# A nanobody against a DUF1844 domain-containing protein

Target, a DUF1844 domain-containing protein from the Cyanobacteriota/Melainabacteria group: MRNDSDTNIAVPIAQDRLQGLEQELLAAETKYGLQSGEAGLALMALVEFLQTRPGNEERIKRLNERIDEIYEIYKAACEE

Starting nanobody, numbered sequentially along the chain: QVQLQESGGGLVQPGGSLRLSCAASGRTDGILAMSWFRQAPGKEREFVATAIVPGDATFYADSVQGRFTVSRDNAKNTVYLQMNSLKPEDTAVYYCAIRRRTSSGIILTYWGQGTQVTVSS

Folding the sequences together gives this model.
């Protein structure tokens, strides 16, 4: 039933989810560039996940700065 | 609170076309991206296409590149997905998703209810 503990399963699944999101970000950066929209989407997904976990405040801040940099590139291109 | 209203799904023959729409209402400040995802039976939800806000920058999954076009209506918070050259493997429930940054800096994803697209002879 639940005696196998959602806590035990949740910890390995959370680590796998984080690793998967980090790999998707790396893949997007490698294939499309650090300032690409694809990297921006992967950054947003990673930040959203990290927001659900304690202890990531500084990492979230730096990732949001990267998102903002990418956003400003697209905003500037729109204003041309 | 963001509300998403999707429309445009249906049954179409291989090679056909459909146009999906998703209108966002409610708290629409801070939208960063308006995206389409899909989920076929027995599979995980997968990314299809996105439009970055502001502007017209668009991005696609490799499996739909060249066949699908995402666009936005400048006057509305509405995103569209034009699907051309449809194949049976495109059969799925298609979901609209919006990523929004709140005034406190939190990124949240809002999901629509989904619209069924079936590509079949």
């Amino acid at each position: 039933m639940r005696n196998d503990s959602d806590t035990n399963i949740a910890v390995p699944i959370a680590q796998d989810r984080l690793q998967g999101l980090e790999q998707e970000l790396l893949a997007a950066e490698t294939k499309y560039g650090l300032q690409s929209g694809e990297a921006g989407l992967a950054l947003m997904a990673l930040v959203e996940f990290l927001q659900t976990r304690p202890g990531n405040e500084e990492r979230i801040k730096r990732l949001n700065e990267r998102i903002d940099e990418i956003y400003e590139i697209y905003k500037a291109a729109c204003e041309e | 609170q963001v509300q998403l209203q999707e429309s445009g799904g249906g049954l179409v023959q291989p090679g056909g076309s459909l146009r999906l729409s998703c209108a966002a209402s409610g708290r629409t400040d801070g939208i960063l991206a308006m995206s389409w995802f899909r989920q076929a039976p027995g599979k995980e939800r997968e990314f299809v296409a996105t439009a970055i806000v502001p502007g017209d920058a668009t991005f696609y999954a490799d499996s739909v590149q060249g066949r699908f076009t995402v666009s936005r209506d400048n006057a509305k918070n509405t995103v569209y997905l034009q699907m051309n050259s449809l194949k049976p493997e495109d059969t799925a429930v298609y979901y609209c998703a919006i990523r929004r940054r709140t005034s406190s800096g939190i990124i949240l994803t809002y999901w629509g209810q989904g619209t069924q697209v079936t590509v079949s002879s």

All structures and substitution effects here are inferred from computer predictions rather than measured.

## The CDR loops and the target helices

Problem: Binder V53 (CDR2) grazes target Y71, while R101 (CDR3) hydrogen-bonds to target N64 and forms a salt bridge with D68. Assume V53W and R101K are introduced. Is binding predicted to drop?

Solution: Yes, it is predicted to drop, and no reliable pose emerges. Tryptophan may crowd the site, or lysine may imperfectly replace arginine's branched hydrogen-bonding group.

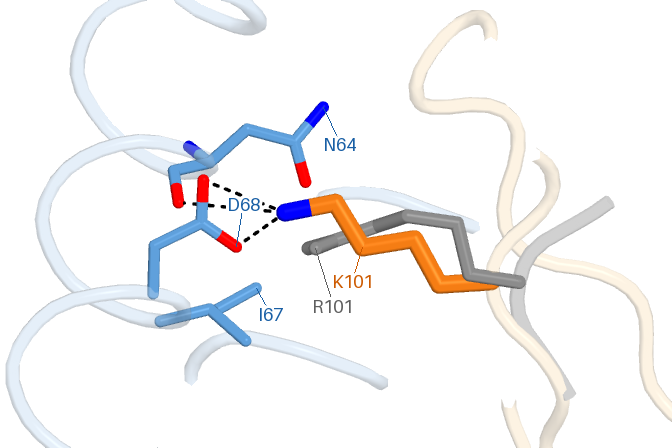
R101K beside target N64, I67 and D68, with the old side chain gray, the new one orange and target residues blue. Throughout, dashed lines are the polar contacts of just the one model drawn; the description keeps to bonds found in a majority of the models.

Problem: Binder A33 (CDR1) brushes target L41, and R99 (CDR3) rests against target M44 and A45. How would you characterise the impact of A33R with R99N on the bound state?

Solution: It is predicted to be greatly destabilised, leaving the binder's placement uncertain. Arginine may not fit alanine's space, and asparagine may be too short to cover target M44.

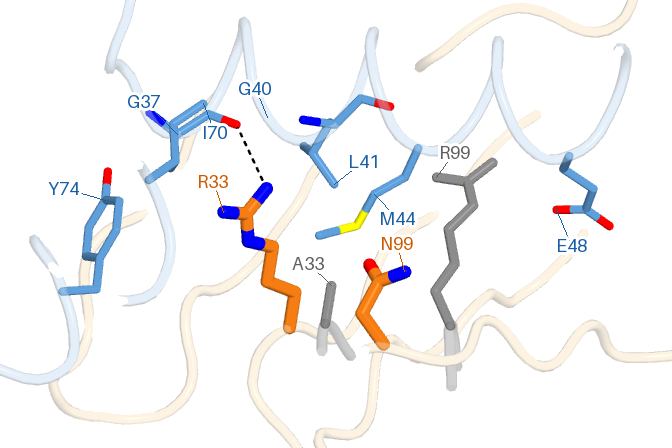
A33R and R99N near target L41, M44 and E48.

Problem: Binder P54 (CDR2) contacts target Y71 and K75. Binder I107 (CDR3) lies against target M44 and V47, its backbone hydrogen-bonded to Q51. Evaluate P54N with I107R: better binder, worse binder, or equivalent?

Solution: A far worse binder is predicted, with no dependable pose. Both substitutions bring polar groups to largely nonpolar contacts, a plausible cost.

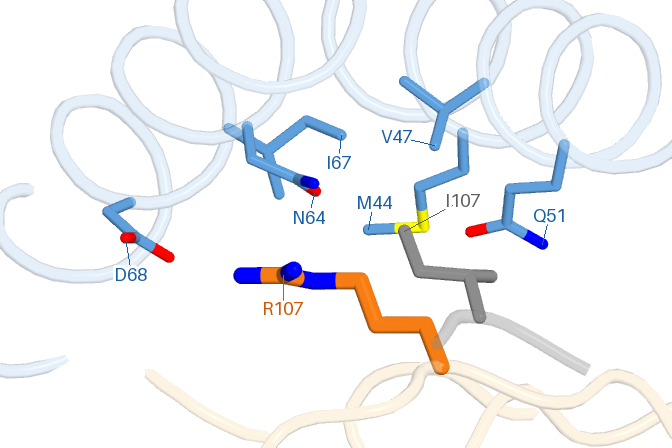
I107R, laid onto the incumbent's pose, near target M44, V47 and Q51.

Problem: Binder A33 barely reaches target L41, and binder R101 engages target N64 and D68. Rate A33D with R101K as a modification to binding.

Solution: Harmful, the prediction suggests, and the docking is unresolved. Aspartate's charge may suit a leucine neighbour poorly, though R101K could also be responsible.

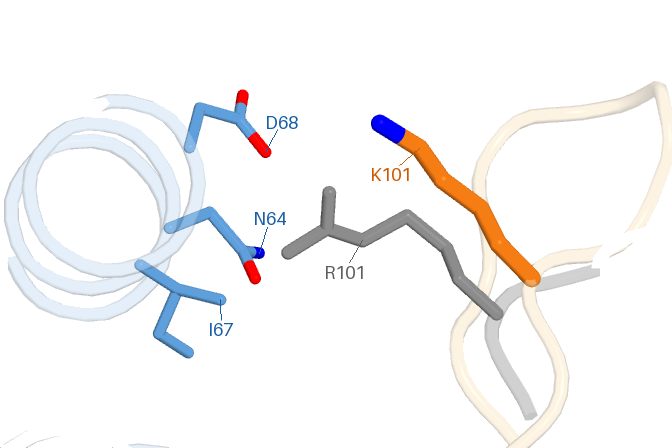
R101K, laid onto the incumbent's pose, beside target N64 and D68.

Problem: Binder L32 (CDR1) contacts target M44 and Y71, and F59 (CDR2) covers target G37, E38 and Y74. Is the L32G, F59Y candidate expected to keep, gain or lose binding?

Solution: It is expected to lose binding, and its pose is uncertain. Glycine removes a hydrophobic side chain, and tyrosine's hydroxyl may be awkward to accommodate.

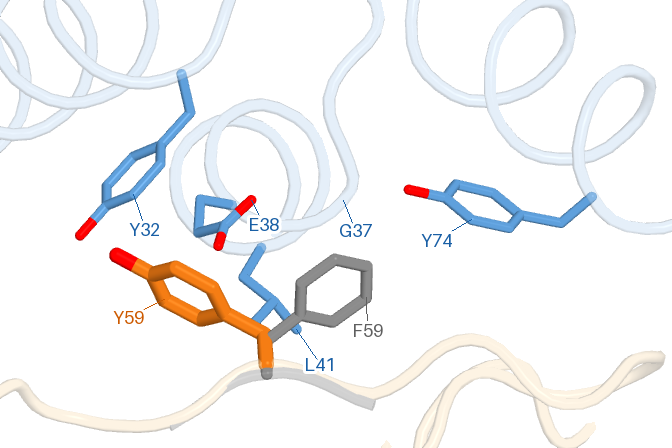
F59Y, laid onto the incumbent's pose, near target G37, E38 and Y74.

Problem: Binder V53 skims target Y71, while T109 (CDR3) hydrogen-bonds to target E48 through both backbone and side chain. Do V53W and T109I give better predicted affinity than the incumbent has?

Solution: No, predicted affinity is poorer, without a trustworthy pose. Isoleucine lacks threonine's hydrogen-bonding hydroxyl, and tryptophan's bulk may add to the cost.

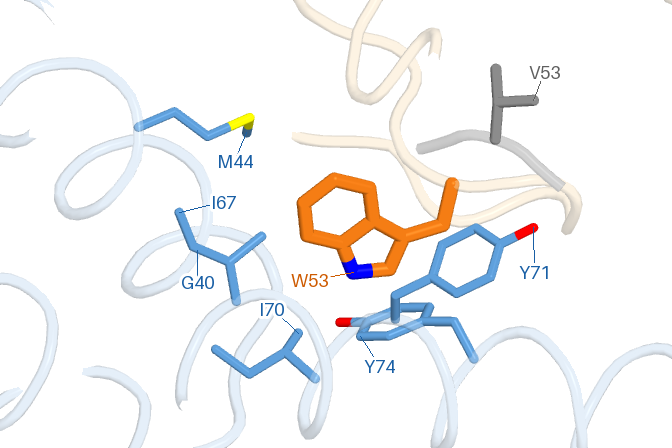
V53W near target M44, I67, Y71 and Y74.

Problem: In CDR3, binder I106 leans on target Q51, and I107 contacts target M44, V47 and Q51. Assume I106F and I107T are introduced. Is binding predicted to drop?

Solution: Yes, it is predicted to drop steeply, and no clear pose forms. Threonine offers less nonpolar surface to target M44 and V47, though the phenylalanine may also matter.

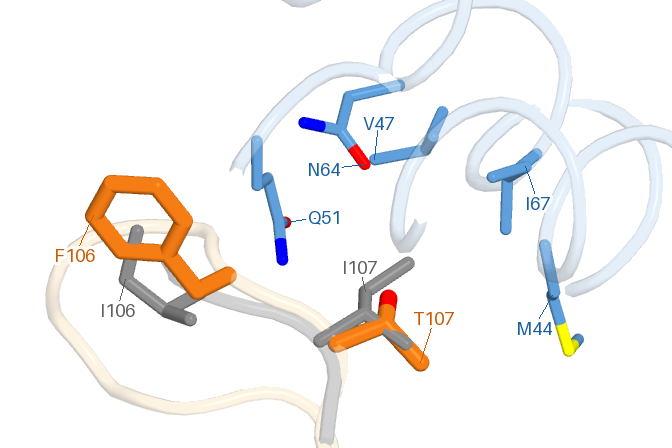
I106F and I107T, laid onto the incumbent's pose, near target M44, V47 and Q51.

Problem: Binder L32 sits against target M44 and Y71, and binder T109 hydrogen-bonds to target E48. What do L32S and T109I do to the bound state?

Solution: They strongly destabilise it in the prediction, which settles on no pose. Each probably mismatches its surroundings: a hydroxyl arrives at a hydrophobic contact, and another disappears beside a carboxylate.

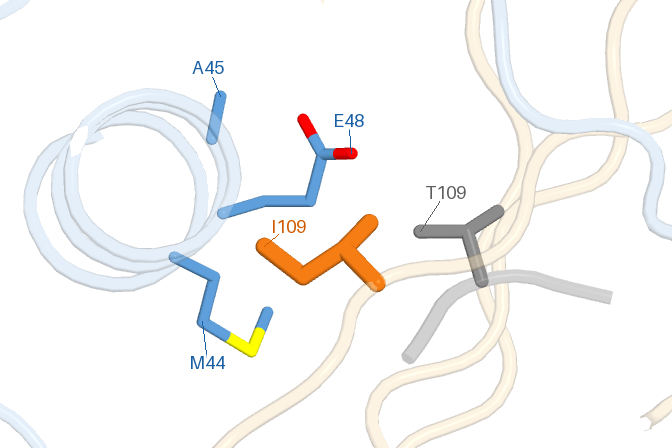
T109I near target M44, A45 and E48.

Problem: Binder F59 covers target G37, E38 and Y74, and binder R101 links target N64 and D68. Evaluate F59L with R101G: better, worse, or equivalent?

Solution: Predicted binding is much worse, with no credible pose. Glycine cannot form the salt bridge and may loosen CDR3, while leucine's share of the loss is unknown.

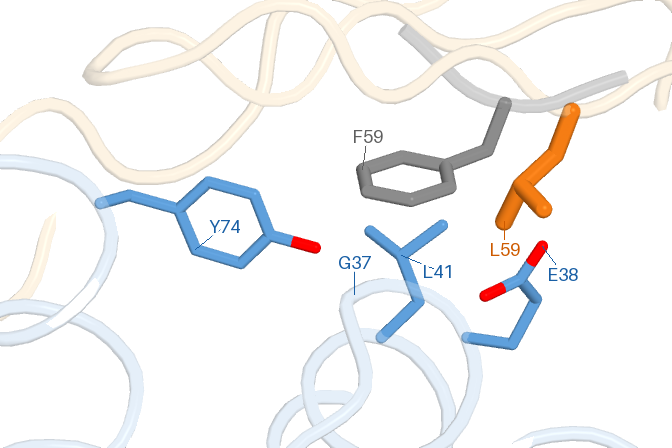
F59L near target G37, E38, L41 and Y74.

## CDR3 beside target E48 and Q51

Problem: Binder I106 rests on target Q51, and L108, also in CDR3, only grazes target E48. Rate I106K with L108W as a modification to binding.

Solution: Beneficial, according to the prediction, and this candidate becomes the incumbent. K106 keeps the Q51 contact, while W108 spreads across target E48, Q51 and T52. The broader ring may help, and lysine may suit these polar surroundings, but neither is tested alone.

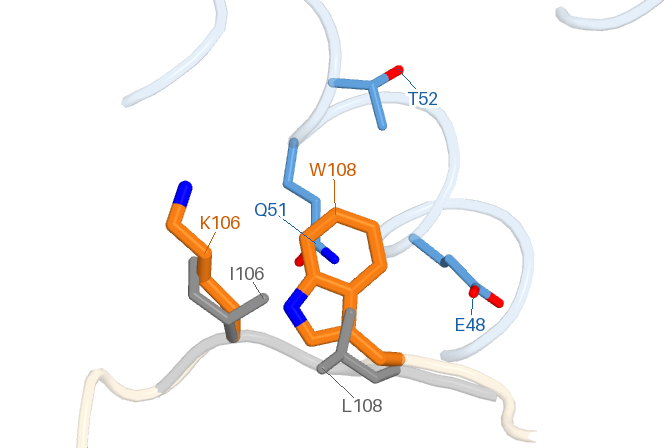
I106K and L108W beside target E48, Q51 and T52.

Problem: Binder R101 engages target N64 and D68, and W108 covers target E48, Q51 and T52. Is the R101K, W108L candidate expected to keep, gain or lose binding?

Solution: It is expected to lose binding. K101 retains the salt bridge, touches target N64 and hydrogen-bonds to its backbone, but L108 scarcely reaches E48. The lost ring contacts may explain the decline, although lysine could contribute.

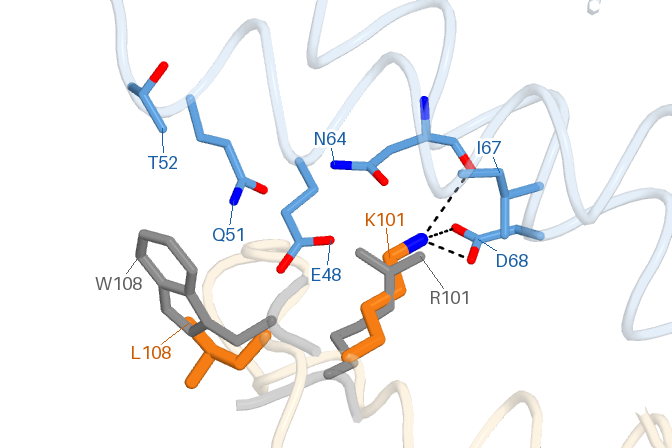
R101K and W108L near target E48, Q51, T52, N64 and D68.

## Around target Y71 and N64

Problem: Binder L32 contacts target M44 and Y71, and binder P54 contacts target Y71 and K75. Do L32E and P54M give better predicted affinity than the incumbent has?

Solution: No, predicted affinity is far poorer, and the pose is indeterminate. Glutamate puts charge at a hydrophobic contact, and flexible methionine may fit less neatly than compact proline.

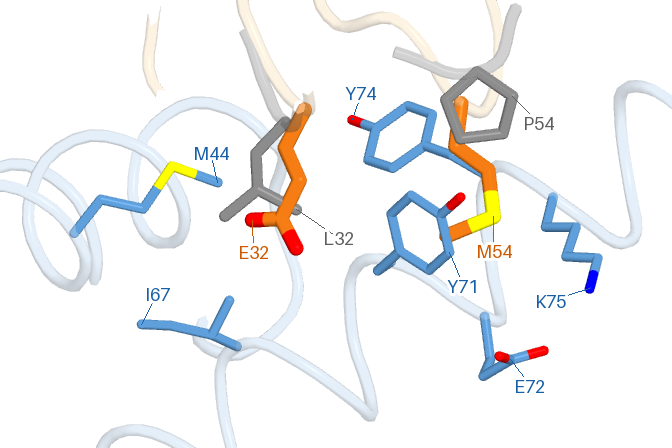
L32E and P54M, laid onto the incumbent's pose, near target M44, Y71 and K75.

Problem: Binder R101 bonds with target N64 and D68, and K106 lies along target Q51. Assume R101S and K106F are introduced. Is binding predicted to drop?

Solution: Yes, a large drop is predicted, with no reliable placement. Serine cannot supply the salt bridge, and phenylalanine may be ill-suited to this polar site.

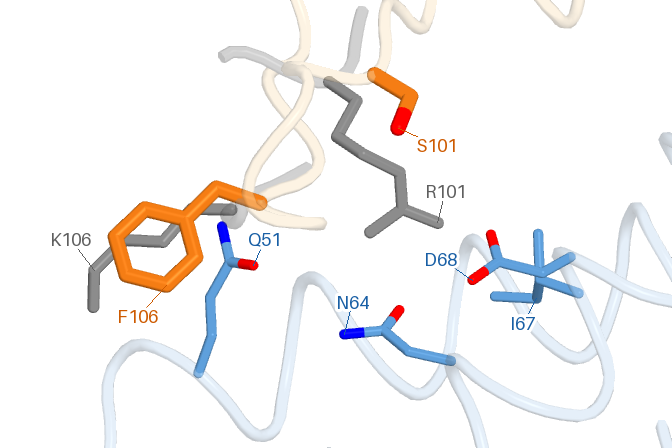
R101S and K106F near target Q51, N64 and D68.

Problem: Binder P54 meets target Y71 and K75, while binder R101 meets target N64 and D68. How would you characterise the impact of P54V with R101K on the bound state?

Solution: It is predicted to be destabilised. V54 adds target Y74 to proline's contacts, and K101 keeps both polar interactions while nestling against N64. Binder G105 gains a backbone hydrogen bond to target N64, and W108 loses target T52. These contacts do not readily explain the decline.

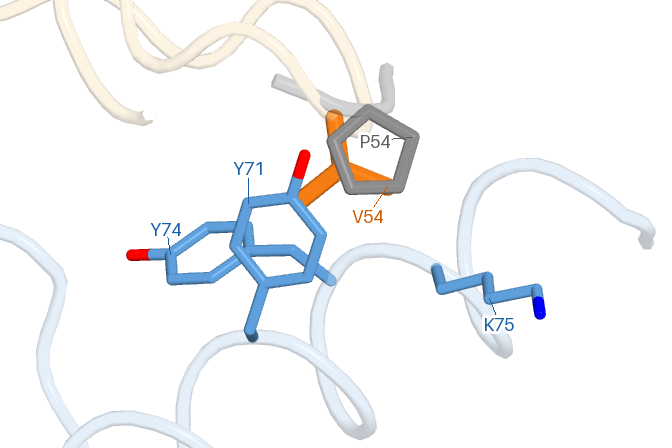
P54V beside target Y71, Y74 and K75.

Problem: In the incumbent's CDR2, I52 contacts target L41 and Y74, and F59 contacts target G37, E38 and L41. Evaluate I52L with F59I: better, worse, or equivalent?

Solution: A better binder is predicted, and both substitutions join the incumbent. Each new residue keeps the same partners. Elsewhere, binder L32 gains a backbone hydrogen bond to target Y71, and P54 loses target K75. The reshaped hydrophobic pair may let the loops settle more snugly.

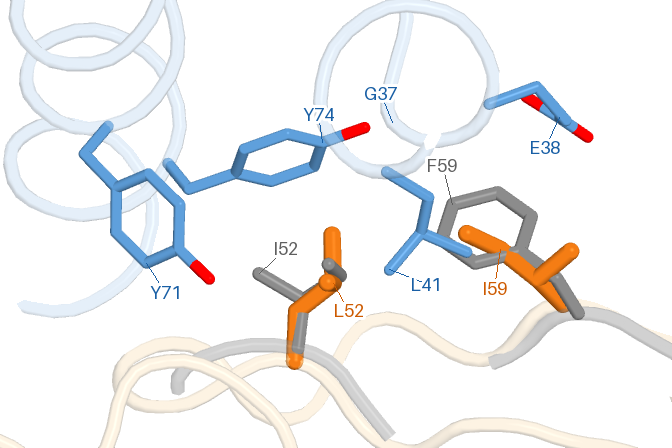
I52L and F59I near target G37, E38, L41 and Y74.

Problem: Binder R101 engages target N64 and D68, and I107 contacts target V47 with a backbone hydrogen bond to Q51. Rate R101K with I107Y as a modification to binding.

Solution: Very harmful, the prediction indicates. K101 keeps the salt bridge but loses the N64 hydrogen bond. Y107 retains isoleucine's interactions and adds target M44 and I67, yet its bulk may strain the loop. Extra contacts need not mean a better fit.

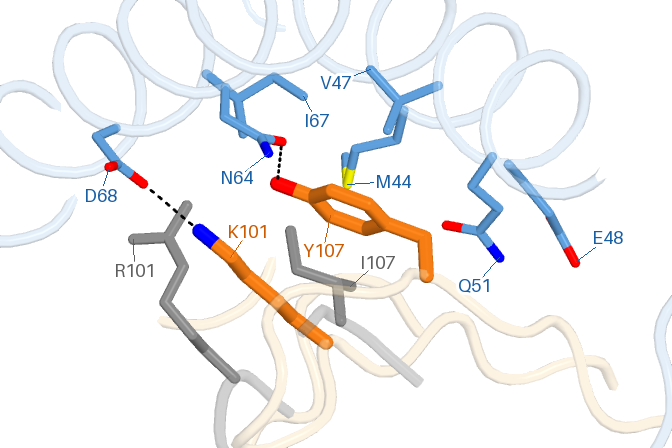
R101K and I107Y near target M44, V47, Q51, N64 and D68.

Problem: Binder L32 contacts target M44 and Y71, its backbone hydrogen-bonded to the latter, and P54 touches Y71. Is the L32I, P54V candidate expected to keep, gain or lose binding?

Solution: It is expected to gain binding and becomes the incumbent. I32 preserves leucine's interactions, while V54 reaches target Y71, Y74 and K75. Binder G105 gains a backbone hydrogen bond to target N64, though R99 loses target A45 and W108 loses E48 and T52. Valine's wider coverage may help, but it also appears in a losing candidate with R101K, so its partners probably matter.

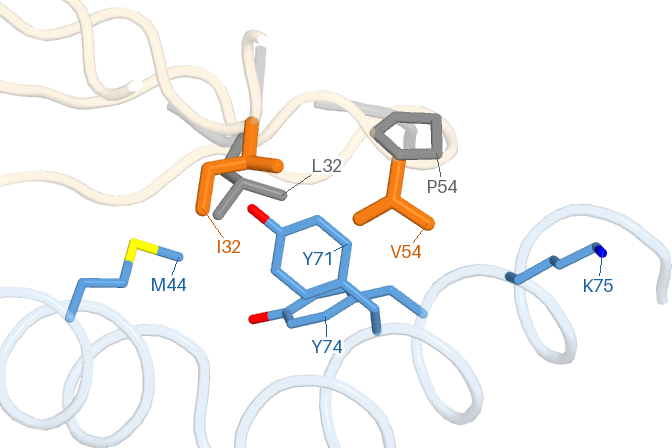
L32I and P54V near target M44, Y71, Y74 and K75.

Problem: Binder V53 grazes target Y71, and the backbone of G105 (CDR3) hydrogen-bonds to target N64. Do V53I and G105H give better predicted affinity than the incumbent has?

Solution: No, predicted affinity is poorer. I53 still hardly touches Y71, while H105 keeps the hydrogen bond and also rests against N64. The contacts leave the loss unexplained; perhaps the loop needs glycine's flexibility.

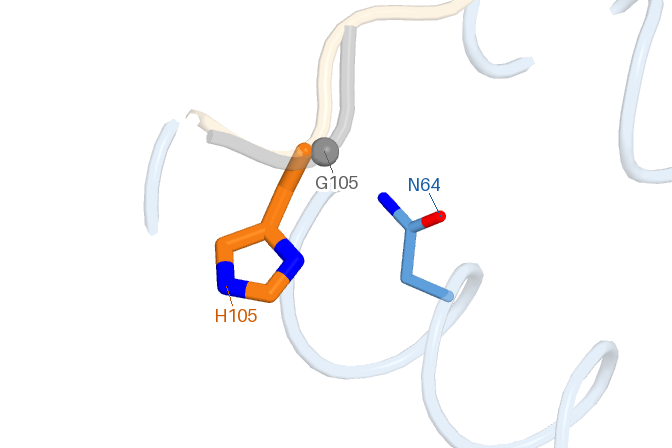
G105H beside target N64.

## The interface as a whole

The best design carries L32I, I52L, P54V, F59I, I106K and L108W. It is predicted to bind far better than the starting nanobody, with a confidently modelled interface.

Final sequence: QVQLQESGGGLVQPGGSLRLSCAASGRTDGIIAMSWFRQAPGKEREFVATALVVGDATIYADSVQGRFTVSRDNAKNTVYLQMNSLKPEDTAVYYCAIRRRTSSGKIWTYWGQGTQVTVSS

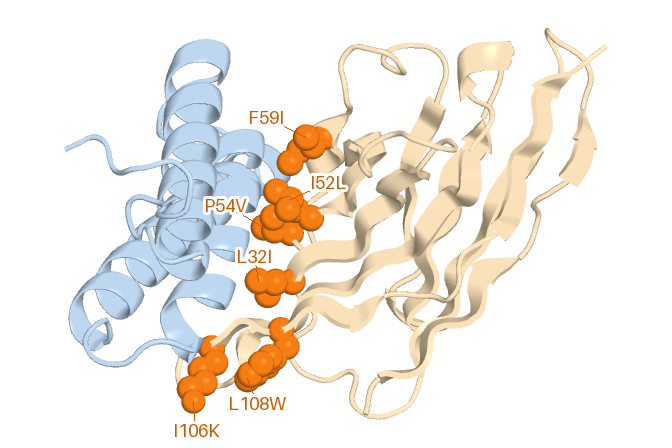
The final complex, with the target pale blue, the binder pale orange and side chains that differ from the start as orange spheres.

The predictions favor moderately sized hydrophobic side chains along the target's helices: binder I32 against target M44 and Y71, L52 and V54 against Y71 and Y74, I59 against L41, and I107 against M44 and V47. Binder F47, T50, A57 and R99, unchanged throughout the incumbents, complete this surface.

They also favor keeping the polar anchors: binder R101 with target N64 and D68, T109 with E48, and framework D62 with K31 and Y32. The backbones of binder G105 and I107 hydrogen-bond to target N64 and Q51. Binder K106 and W108 are favored as a pair, although tryptophan's contacts largely fade in the final model.

Because every candidate changes two residues, the warnings are tentative. The predictions disfavor glycine or polar residues at binder position 32, larger residues at 33 and 53, phenylalanine at 106, and every replacement tried for R99, R101, G105, I107 and T109, including the seemingly conservative R101K.